# Substitutions in a nanobody modelled against NapD

The target is the chaperone NapD from Sutterella.

Target sequence: MNYSSVVITLAAGAESRALKALSALEGLEVHHVDEASRRVVAVIEAETTGLEADVFERIRRTEGVIDVSLHAHYFEDEAATE

Starting nanobody, numbered sequentially like the target: QVQLQESGGGLVQAGGSLRLSCAVSGSTSGVLSYDWYRQAPGKQRELVASLFIGLPPSYADSVKGRFTITRDNAKNTVYLQMNSLKPEDTAVYYCHALKIRLGRLPGAEDYWGQGTQVTVSS

Backbone model:
């Protein structure tokens, strides 16, 4: 399992529609919305790096999304399952 | 799992300064933010400062311009520099981390330190 932390920038005036669409994307989990800067902290979860790239592209194509920036990549951590 | 341990609290005169430290140990993979909260007697716990991955620091209005959150990656330590302290800043200060669940159910988990007392006398 692969995980990517991303920051997604939303267009002014499109925040609600973009957030609704992003919340419906399979393989994406929204964790924080910074309203002042219109940026969203989210995590991509996918079984392969190819599937991660597919989710990343879907985010980029979402109406109201003007930028997607990758900040961290993680592999499955079995120690975290305790 | 991540463990958080605060230090640097104490008694200080109004107008003074303190620097709180939060030593971070354990697995930090998947941490999305480090934050400081505080809880005064008889009040609800409130967010004071927040550091999310990829965002600039953010602050509660009551501390903006007086407090600064920073992280030292080499020391695995998060700091809260508190300047121009006021009696209303008296509280127990808690370090907090938000960490995603890797290889488990979707979501994120909250991790808390035990807290450090800050007392500001007039």

All structures and outcomes here are computed predictions of the interface, and none has been tested by experiment.

## 1. Position 53

Glutamine in place of Ile53, in the binder's CDR2, is predicted to be very harmful. The isoleucine rests against His71 on a target strand, whereas the mutant has no reliable bound model. A flexible polar amide is probably a poor substitute for a branched hydrocarbon beside this ring. The starting sequence remains the working design.

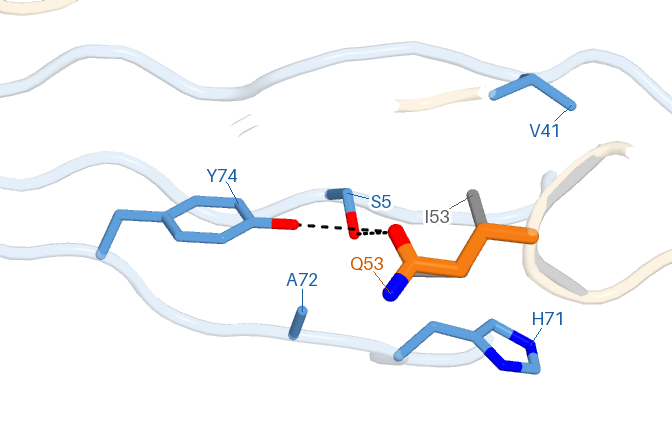
Glutamine (orange) in place of Ile53 (gray), with target residues including Val41 and His71 in blue. The close-ups each come from a single predicted structure, whose polar contacts are dashed; some don't hold up in repeat predictions, and the text doesn't count them.

## 2. Position 108

With valine in place of Ala108 in CDR3, predicted affinity decreases sharply. The alanine only grazes target His31, and the mutant cannot be placed with confidence. So light a contact does not explain the loss, although a β-branched residue may crowd the site or distort the loop. Ala108 stays.

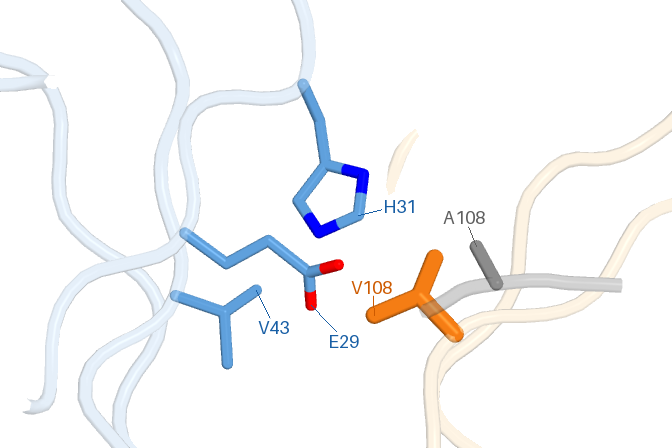
Valine in place of Ala108, near target Glu29, His31 and Val43.

## 3. Position 53

Valine in place of Ile53 ranks lower than the working design. The packing against target His71 gives way to faint contacts with Ser5, Val7 and Val41. Valine keeps the branched, nonpolar character but is a carbon shorter, which suggests that reach also matters here. The isoleucine is retained.

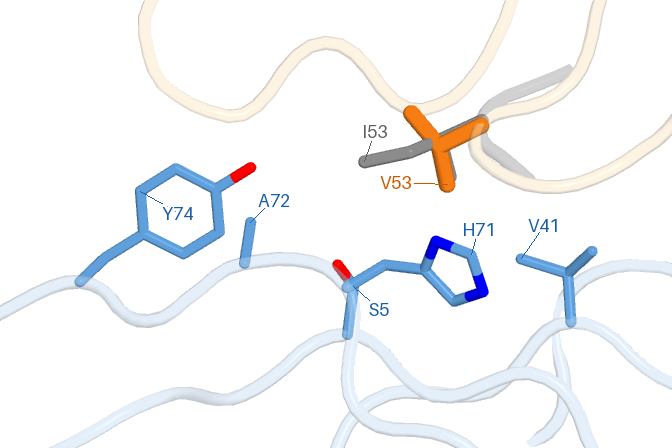
Valine in place of Ile53, near target Ser5, Val41 and His71.

## 4. Positions 55 and 100

Phenylalanine in place of Leu55, together with leucine in place of Ile100, gives a large predicted loss. In the working design, Leu55 of CDR2 lies on target Arg39 and Val41, and Ile100 of CDR3 sits against Tyr3, Val43 and Tyr74. The mutant yields no dependable pose. Both substitutions preserve hydrophobicity, so altered shape is a plausible cause, but either could be responsible and neither is kept.

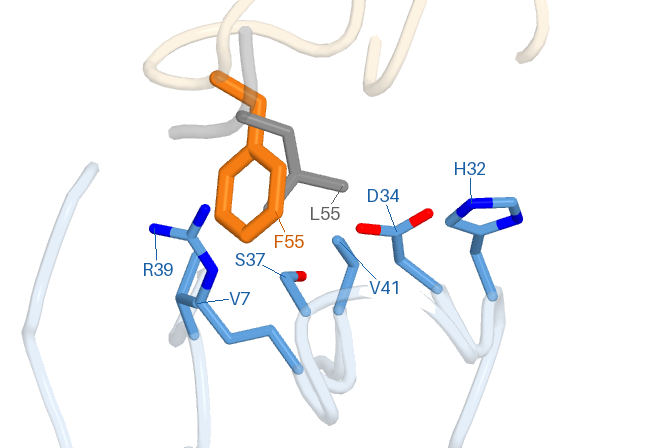
Phenylalanine in place of Leu55, overlaid on the earlier pose near target Asp34, Arg39 and Val41.

## 5. Positions 52 and 54

A mutant with leucine in place of Phe52 and alanine in place of Gly54 ranks far lower. Phe52 covers target His32 and Val41, while Gly54 just brushes Val7 and His71. With both CDR2 residues changed, the binding mode becomes uncertain. Leucine lacks the flat face that can suit a histidine neighbour, but its effect cannot be separated from that of the alanine. The working design is unchanged.

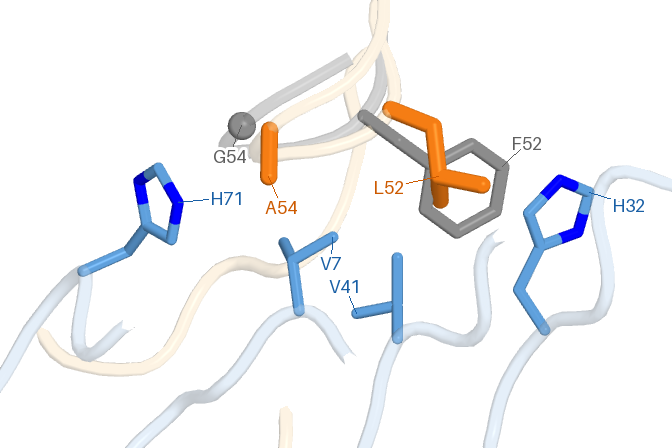
Leucine in place of Phe52 and alanine in place of Gly54, overlaid on the earlier pose near target Val7, His32, Val41 and His71.

## 6. Position 53

Leucine in place of Ile53 is predicted to be harmful. Both isomers pack against target His71, so the contacts do not account for the difference. Taken with glutamine and valine, the result suggests that the site prefers isoleucine's particular combination of length, branching and nonpolar surface. Ile53 stays.

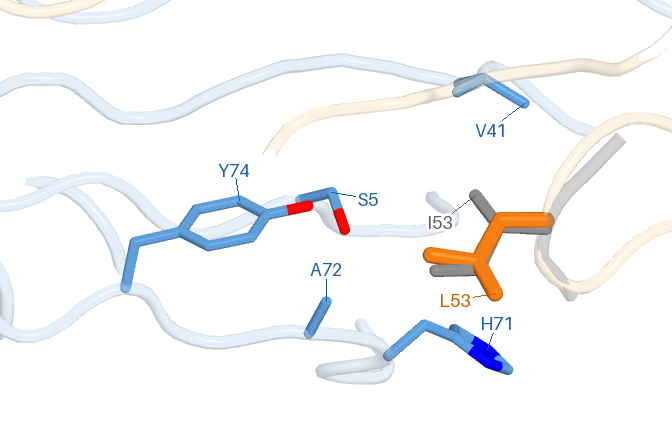
Leucine in place of Ile53, near target Val41, His71 and Tyr74.

## 7. Positions 56 and 102

Glutamate in place of Pro56 and phenylalanine in place of Leu102 together give a predicted gain. In CDR2, the proline's marginal contact with target Arg39 disappears, and the glutamate finds no stable partner. In CDR3, phenylalanine keeps the leucine's packing on target Tyr3 and Tyr74 and extends it to Ala79 in a loop. An aromatic ring is a natural match for the tyrosines, though this mutant alone cannot assign the credit. Both substitutions enter the working design.

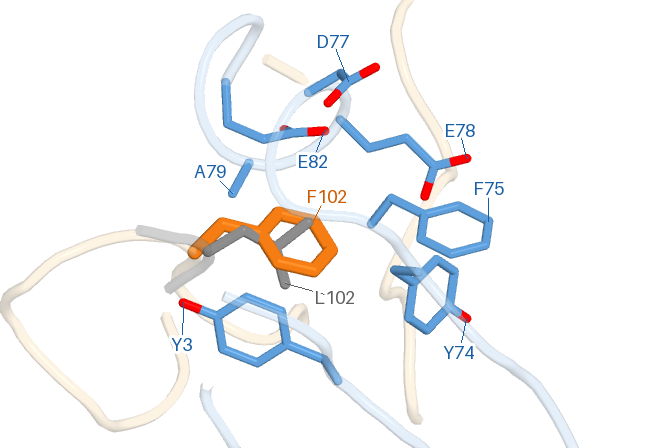
Phenylalanine in place of Leu102, near target Tyr3, Tyr74 and Ala79.

## 8. Positions 29 and 102

Predicted affinity decreases with leucine in place of Ser29 and leucine in place of Phe102. Ser29, in CDR1, packs against target Tyr74 and hydrogen-bonds to Glu78, while its replacement has no lasting contact with the target. Leu102 holds on to Tyr3 but loses Tyr74 and Ala79. Either withdrawal from the surface around Tyr74 could explain the result, and both substitutions are dropped.

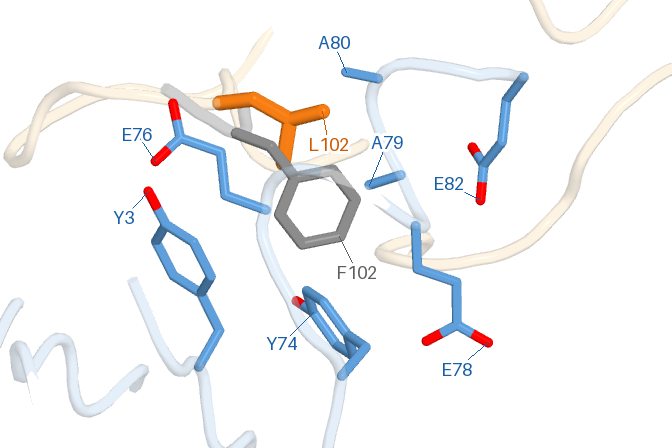
Leucine in place of Phe102, near target Tyr3, Tyr74 and Ala79.

## 9. Position 102

Tryptophan in place of Phe102 is a predicted loss. The indole keeps the contacts with target Tyr3, Tyr74 and Ala79, and it adds packing and a hydrogen bond to Glu82. The contacts therefore do not explain the outcome. Glu82 is the last residue of the modelled chain and may be too mobile to repay the accommodation of a larger ring. Phe102 is retained.

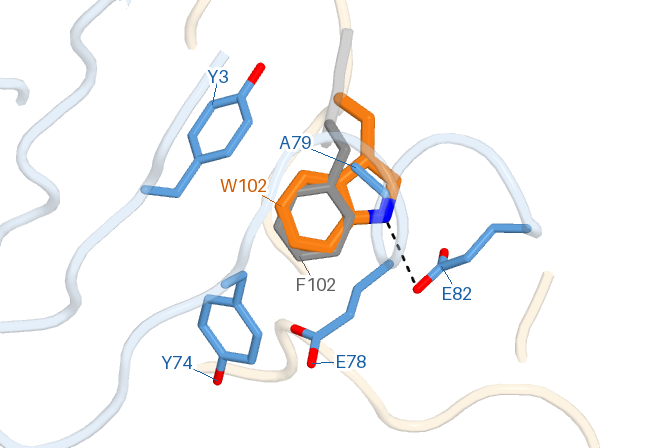
Tryptophan in place of Phe102, near target Tyr3, Tyr74, Ala79 and Glu82.

## 10. Position 29

The mutant with valine in place of Ser29 ranks lower. Valine still meets target Tyr74 but has no hydroxyl to bond with Glu78, and elsewhere the binder's Ile100 loses its packing on target Tyr3. Both nonpolar replacements of the serine remove the Glu78 bond, consistent with a preference for a small hydrogen-bond donor. The serine stays.

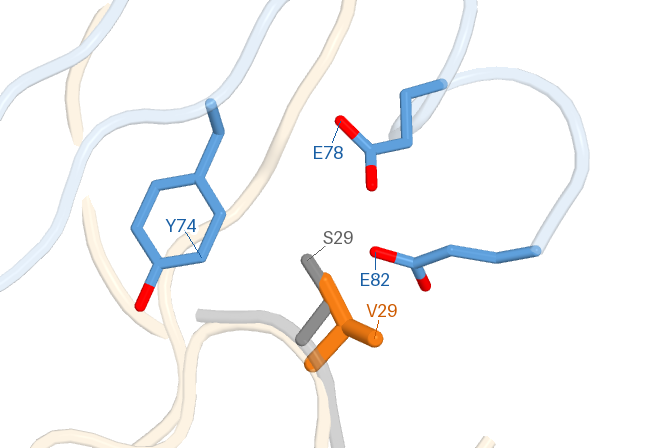
Valine in place of Ser29, near target Tyr74 and Glu78.

## 11. Position 54

Glutamate in place of Gly54 is predicted to be helpful. The glycine only skims target Val7, Arg39 and His71. Glutamate packs against Val7 and His71, hydrogen-bonds to His71 and forms a backbone hydrogen bond with Arg39. The neighbouring Ile53 also gains packing on target Val41. The side chain appears to fill unused space with its methylenes while offering a polar end to the histidine. This mutant becomes the working design.

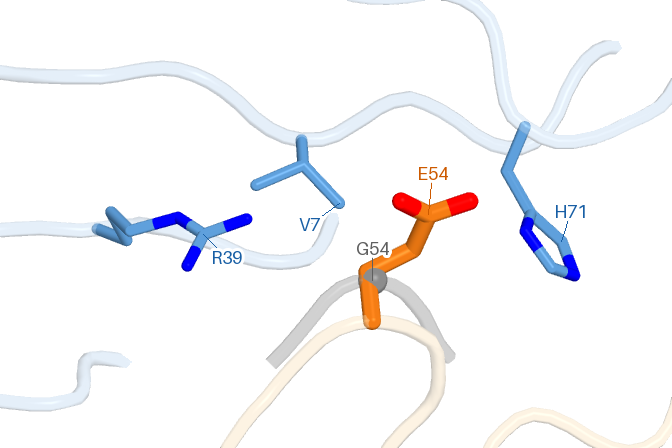
Glutamate in place of Gly54, near target Val7, Arg39 and His71.

## 12. Positions 98 and 102

Combining phenylalanine in place of Leu98 with valine in place of Phe102 produces a large predicted loss. Leu98, in CDR3, is only at the fringe of target His31, while Phe102 spans Tyr3, Tyr74 and Ala79. No trustworthy complex emerges for the mutant. Valine is probably too short to cover that patch, and the added ring at 98 may also disturb the loop. Neither is adopted.

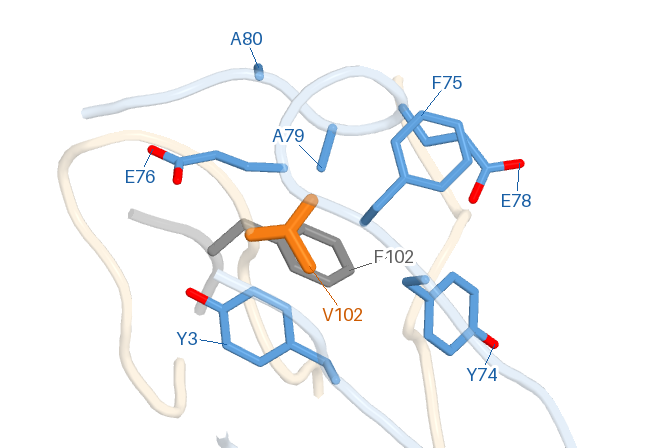
Valine in place of Phe102, overlaid on the earlier pose near target Tyr3, Tyr74 and Ala79.

## 13. Position 102

Leucine in place of Phe102, this time alone, ranks lower. Packing again shrinks from target Tyr3, Tyr74 and Ala79 to Tyr3 only. This isolates a contribution from the phenylalanine and supports its role in the gain of mutant 7. With tryptophan also ranking lower, a single aromatic ring seems the closest fit, and Phe102 remains.

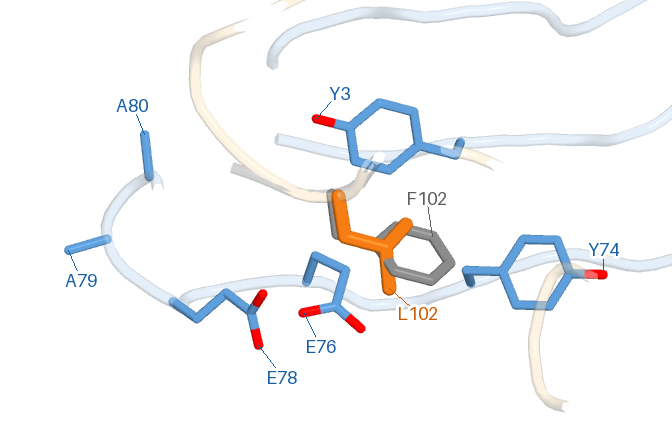
Leucine in place of Phe102, near target Tyr3, Tyr74, Glu78 and Ala79.

## 14. Positions 52 and 53

Aspartate in place of Phe52 with leucine in place of Ile53 is predicted to be strongly harmful. The original pair covers target His32, Val41 and His71, and the mutant has no well-defined placement. Aspartate would put a charge against nonpolar Val41, which is likely costly, but Leu53 already ranks lower by itself and may share the responsibility. Both are discarded.

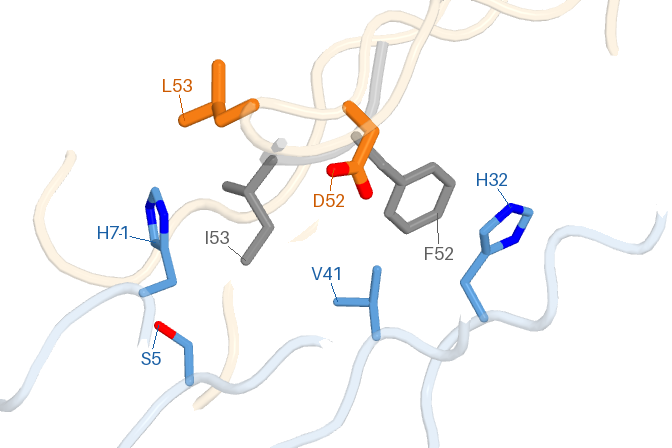
Aspartate in place of Phe52 and leucine in place of Ile53, overlaid on the earlier pose near target His32, Val41 and His71.

## 15. Positions 30 and 103

With leucine in place of Gly30 and asparagine in place of Gly103, predicted affinity decreases greatly. Where Gly30 of CDR1 scarcely reaches target Tyr74, leucine packs on Tyr3 and Tyr74 and makes a backbone hydrogen bond with Tyr74. Asn103 in CDR3 preserves the glycine's backbone bond to Tyr3. The binder's Ser29, Leu32 and Ile53 gain packing on target Tyr74, Val41 and Val7, respectively.

However, the binder's Ile100 loses both tyrosines and Phe102 loses Tyr74. Leu30 may be competing with CDR3 for the same surface, although an effect of Asn103 on the loop cannot be excluded. Both glycines are kept.

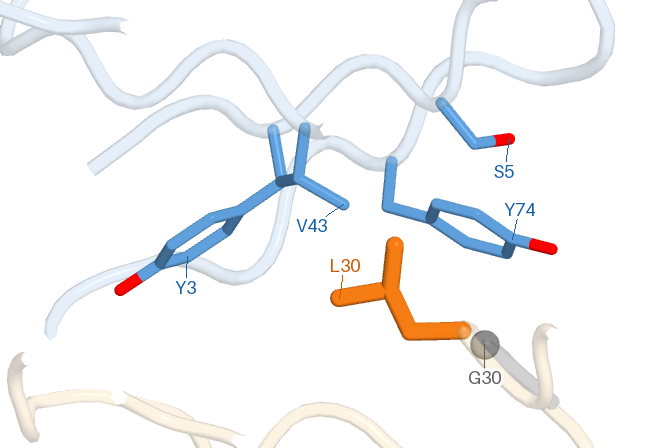
Leucine in place of Gly30, near target Tyr3, Val43 and Tyr74.

## 16. Positions 30 and 55

Threonine in place of Gly30 plus phenylalanine in place of Leu55 ranks far lower. Gly30 lies at the edge of target Tyr74, and Leu55 now packs on Asp34, Arg39 and Val41. The mutant's pose is unresolved. Phe55 also appears in the large loss of mutant 4, so its ring may fit this site poorly, but it is not tested alone in either case. The working design stands.

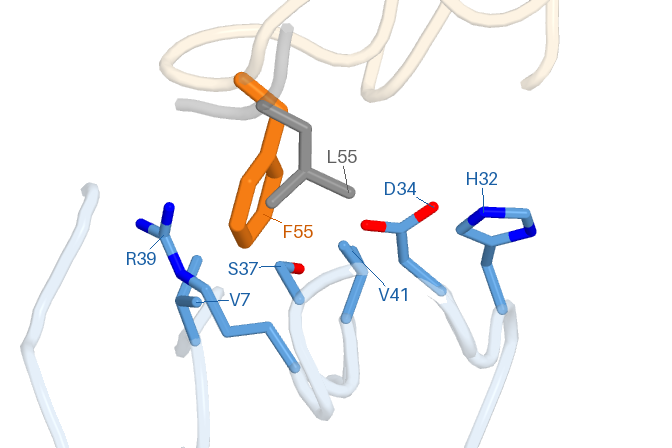
Phenylalanine in place of Leu55, overlaid on the earlier pose near target His32, Asp34, Arg39 and Val41.

## 17. Positions 53 and 102

Serine in place of Ile53 and leucine in place of Phe102 bring a large predicted loss. The isoleucine rests on target Val41 and His71, and the phenylalanine on Tyr3, Tyr74 and Ala79. The mutant has no credible bound model. Leu102 alone causes a smaller loss, which suggests that a short polar residue at 53 adds to the damage. Neither is carried forward.

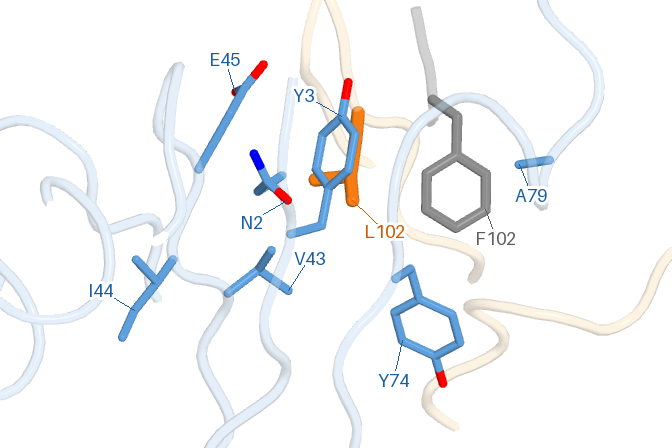
Leucine in place of Phe102, overlaid on the earlier pose near target Tyr3, Tyr74 and Ala79.

## 18. Positions 32 and 107

Isoleucine in place of Leu32, paired with glutamate in place of Gly107, is predicted to be very harmful. Leu32 of CDR1 packs on target His31 and Val43. Gly107 of CDR3, which starts out with a backbone hydrogen bond to target Glu29, is now only loosely against Glu29 and His31. The mutant cannot be positioned reliably. Repulsion between Glu107 and target Glu29 is one possible cause, and the changed branching at 32 is another. Both substitutions are dropped.

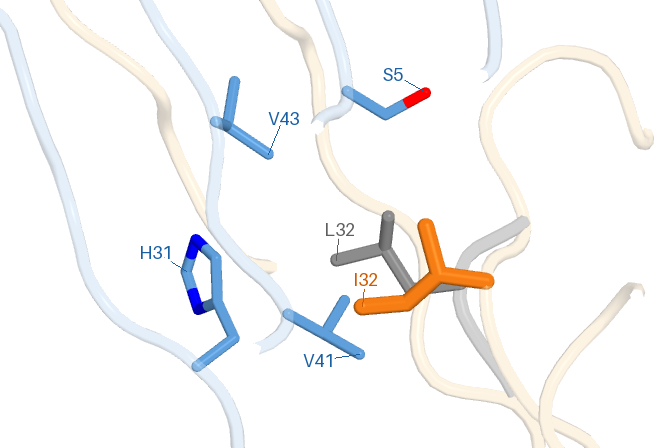
Isoleucine in place of Leu32, overlaid on the earlier pose near target His31, Val41 and Val43.

## 19. Positions 107 and 109

Predicted affinity increases with tyrosine in place of Gly107 and glycine in place of Glu109, both in CDR3. The glycine's faint contacts at 107 give way to tyrosine packing across target Gly27, Leu28, Glu29, Val43 and Glu45, with a backbone hydrogen bond to Glu29. Position 109 has no persistent target contact before or after. The binder's Leu32 also gains packing on target Val41, and Ala108 settles against His31.

A broad, uncharged ring plausibly suits this partly nonpolar, partly acidic surface. Gly109 may also help by freeing the loop or removing a negative charge, so the gain belongs to the pair. Both join the working design.

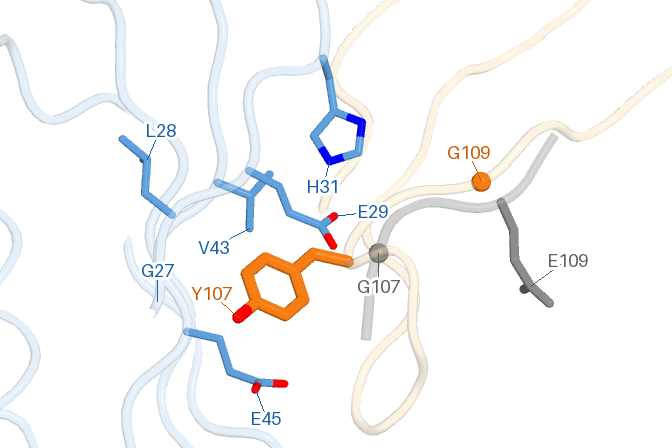
Tyrosine in place of Gly107 and glycine in place of Glu109, near target Gly27, Leu28, Glu29, Val43 and Glu45.

## Final design and target preferences

Mutant 19 is the best design overall. It carries Glu54, Glu56, Phe102, Tyr107 and Gly109, ranks far higher than the starting sequence and has a confidently predicted interface.

Final sequence: QVQLQESGGGLVQAGGSLRLSCAVSGSTSGVLSYDWYRQAPGKQRELVASLFIELEPSYADSVKGRFTITRDNAKNTVYLQMNSLKPEDTAVYYCHALKIRFGRLPYAGDYWGQGTQVTVSS

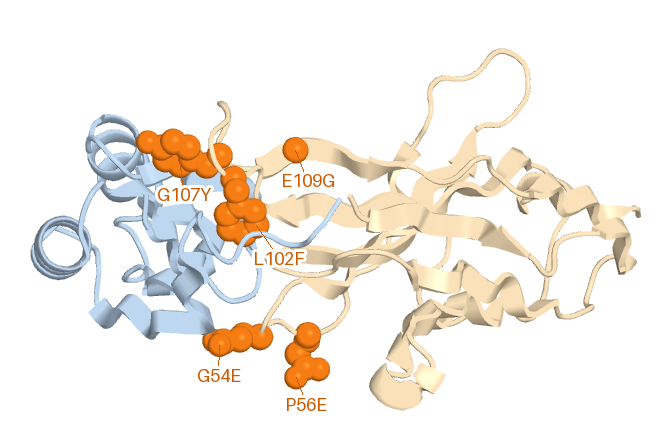
The final complex, with the target in pale blue, the binder in pale orange and side chains that differ from the start as orange spheres.

The predictions favor closely fitted nonpolar side chains across NapD's strands. Binder Leu32, Phe52, Ile53 and Leu55 surround target Val41, while Ile100 and Phe102 cover Tyr3 and Tyr74. Single substitutions support isoleucine at 53, phenylalanine at 102, a small polar serine at 29 and a compact alanine at 108. Evidence for the residues at 32, 52, 55 and 100 comes only from their contacts and from paired substitutions.

The predicted gains also favor adding side chains where glycine leaves target surface uncovered: glutamate at 54 beside Val7 and His71, and tyrosine at 107, together with Gly109, beside Glu29 and Val43. In the final model, binder residues 30, 54, 103 and 107 make backbone hydrogen bonds with target Tyr74, Arg39, Tyr3 and Glu29, respectively.

The predictions disfavor polar or reshaped residues at 53, smaller or larger ones at 102, and nonpolar ones at 29. Less certainly, they argue against bulk at 30, an aromatic ring at 55, and acidic residues at 52 or 107. Extra contacts do not guarantee a predicted gain, particularly when CDR3 loses its packing on the target's tyrosines.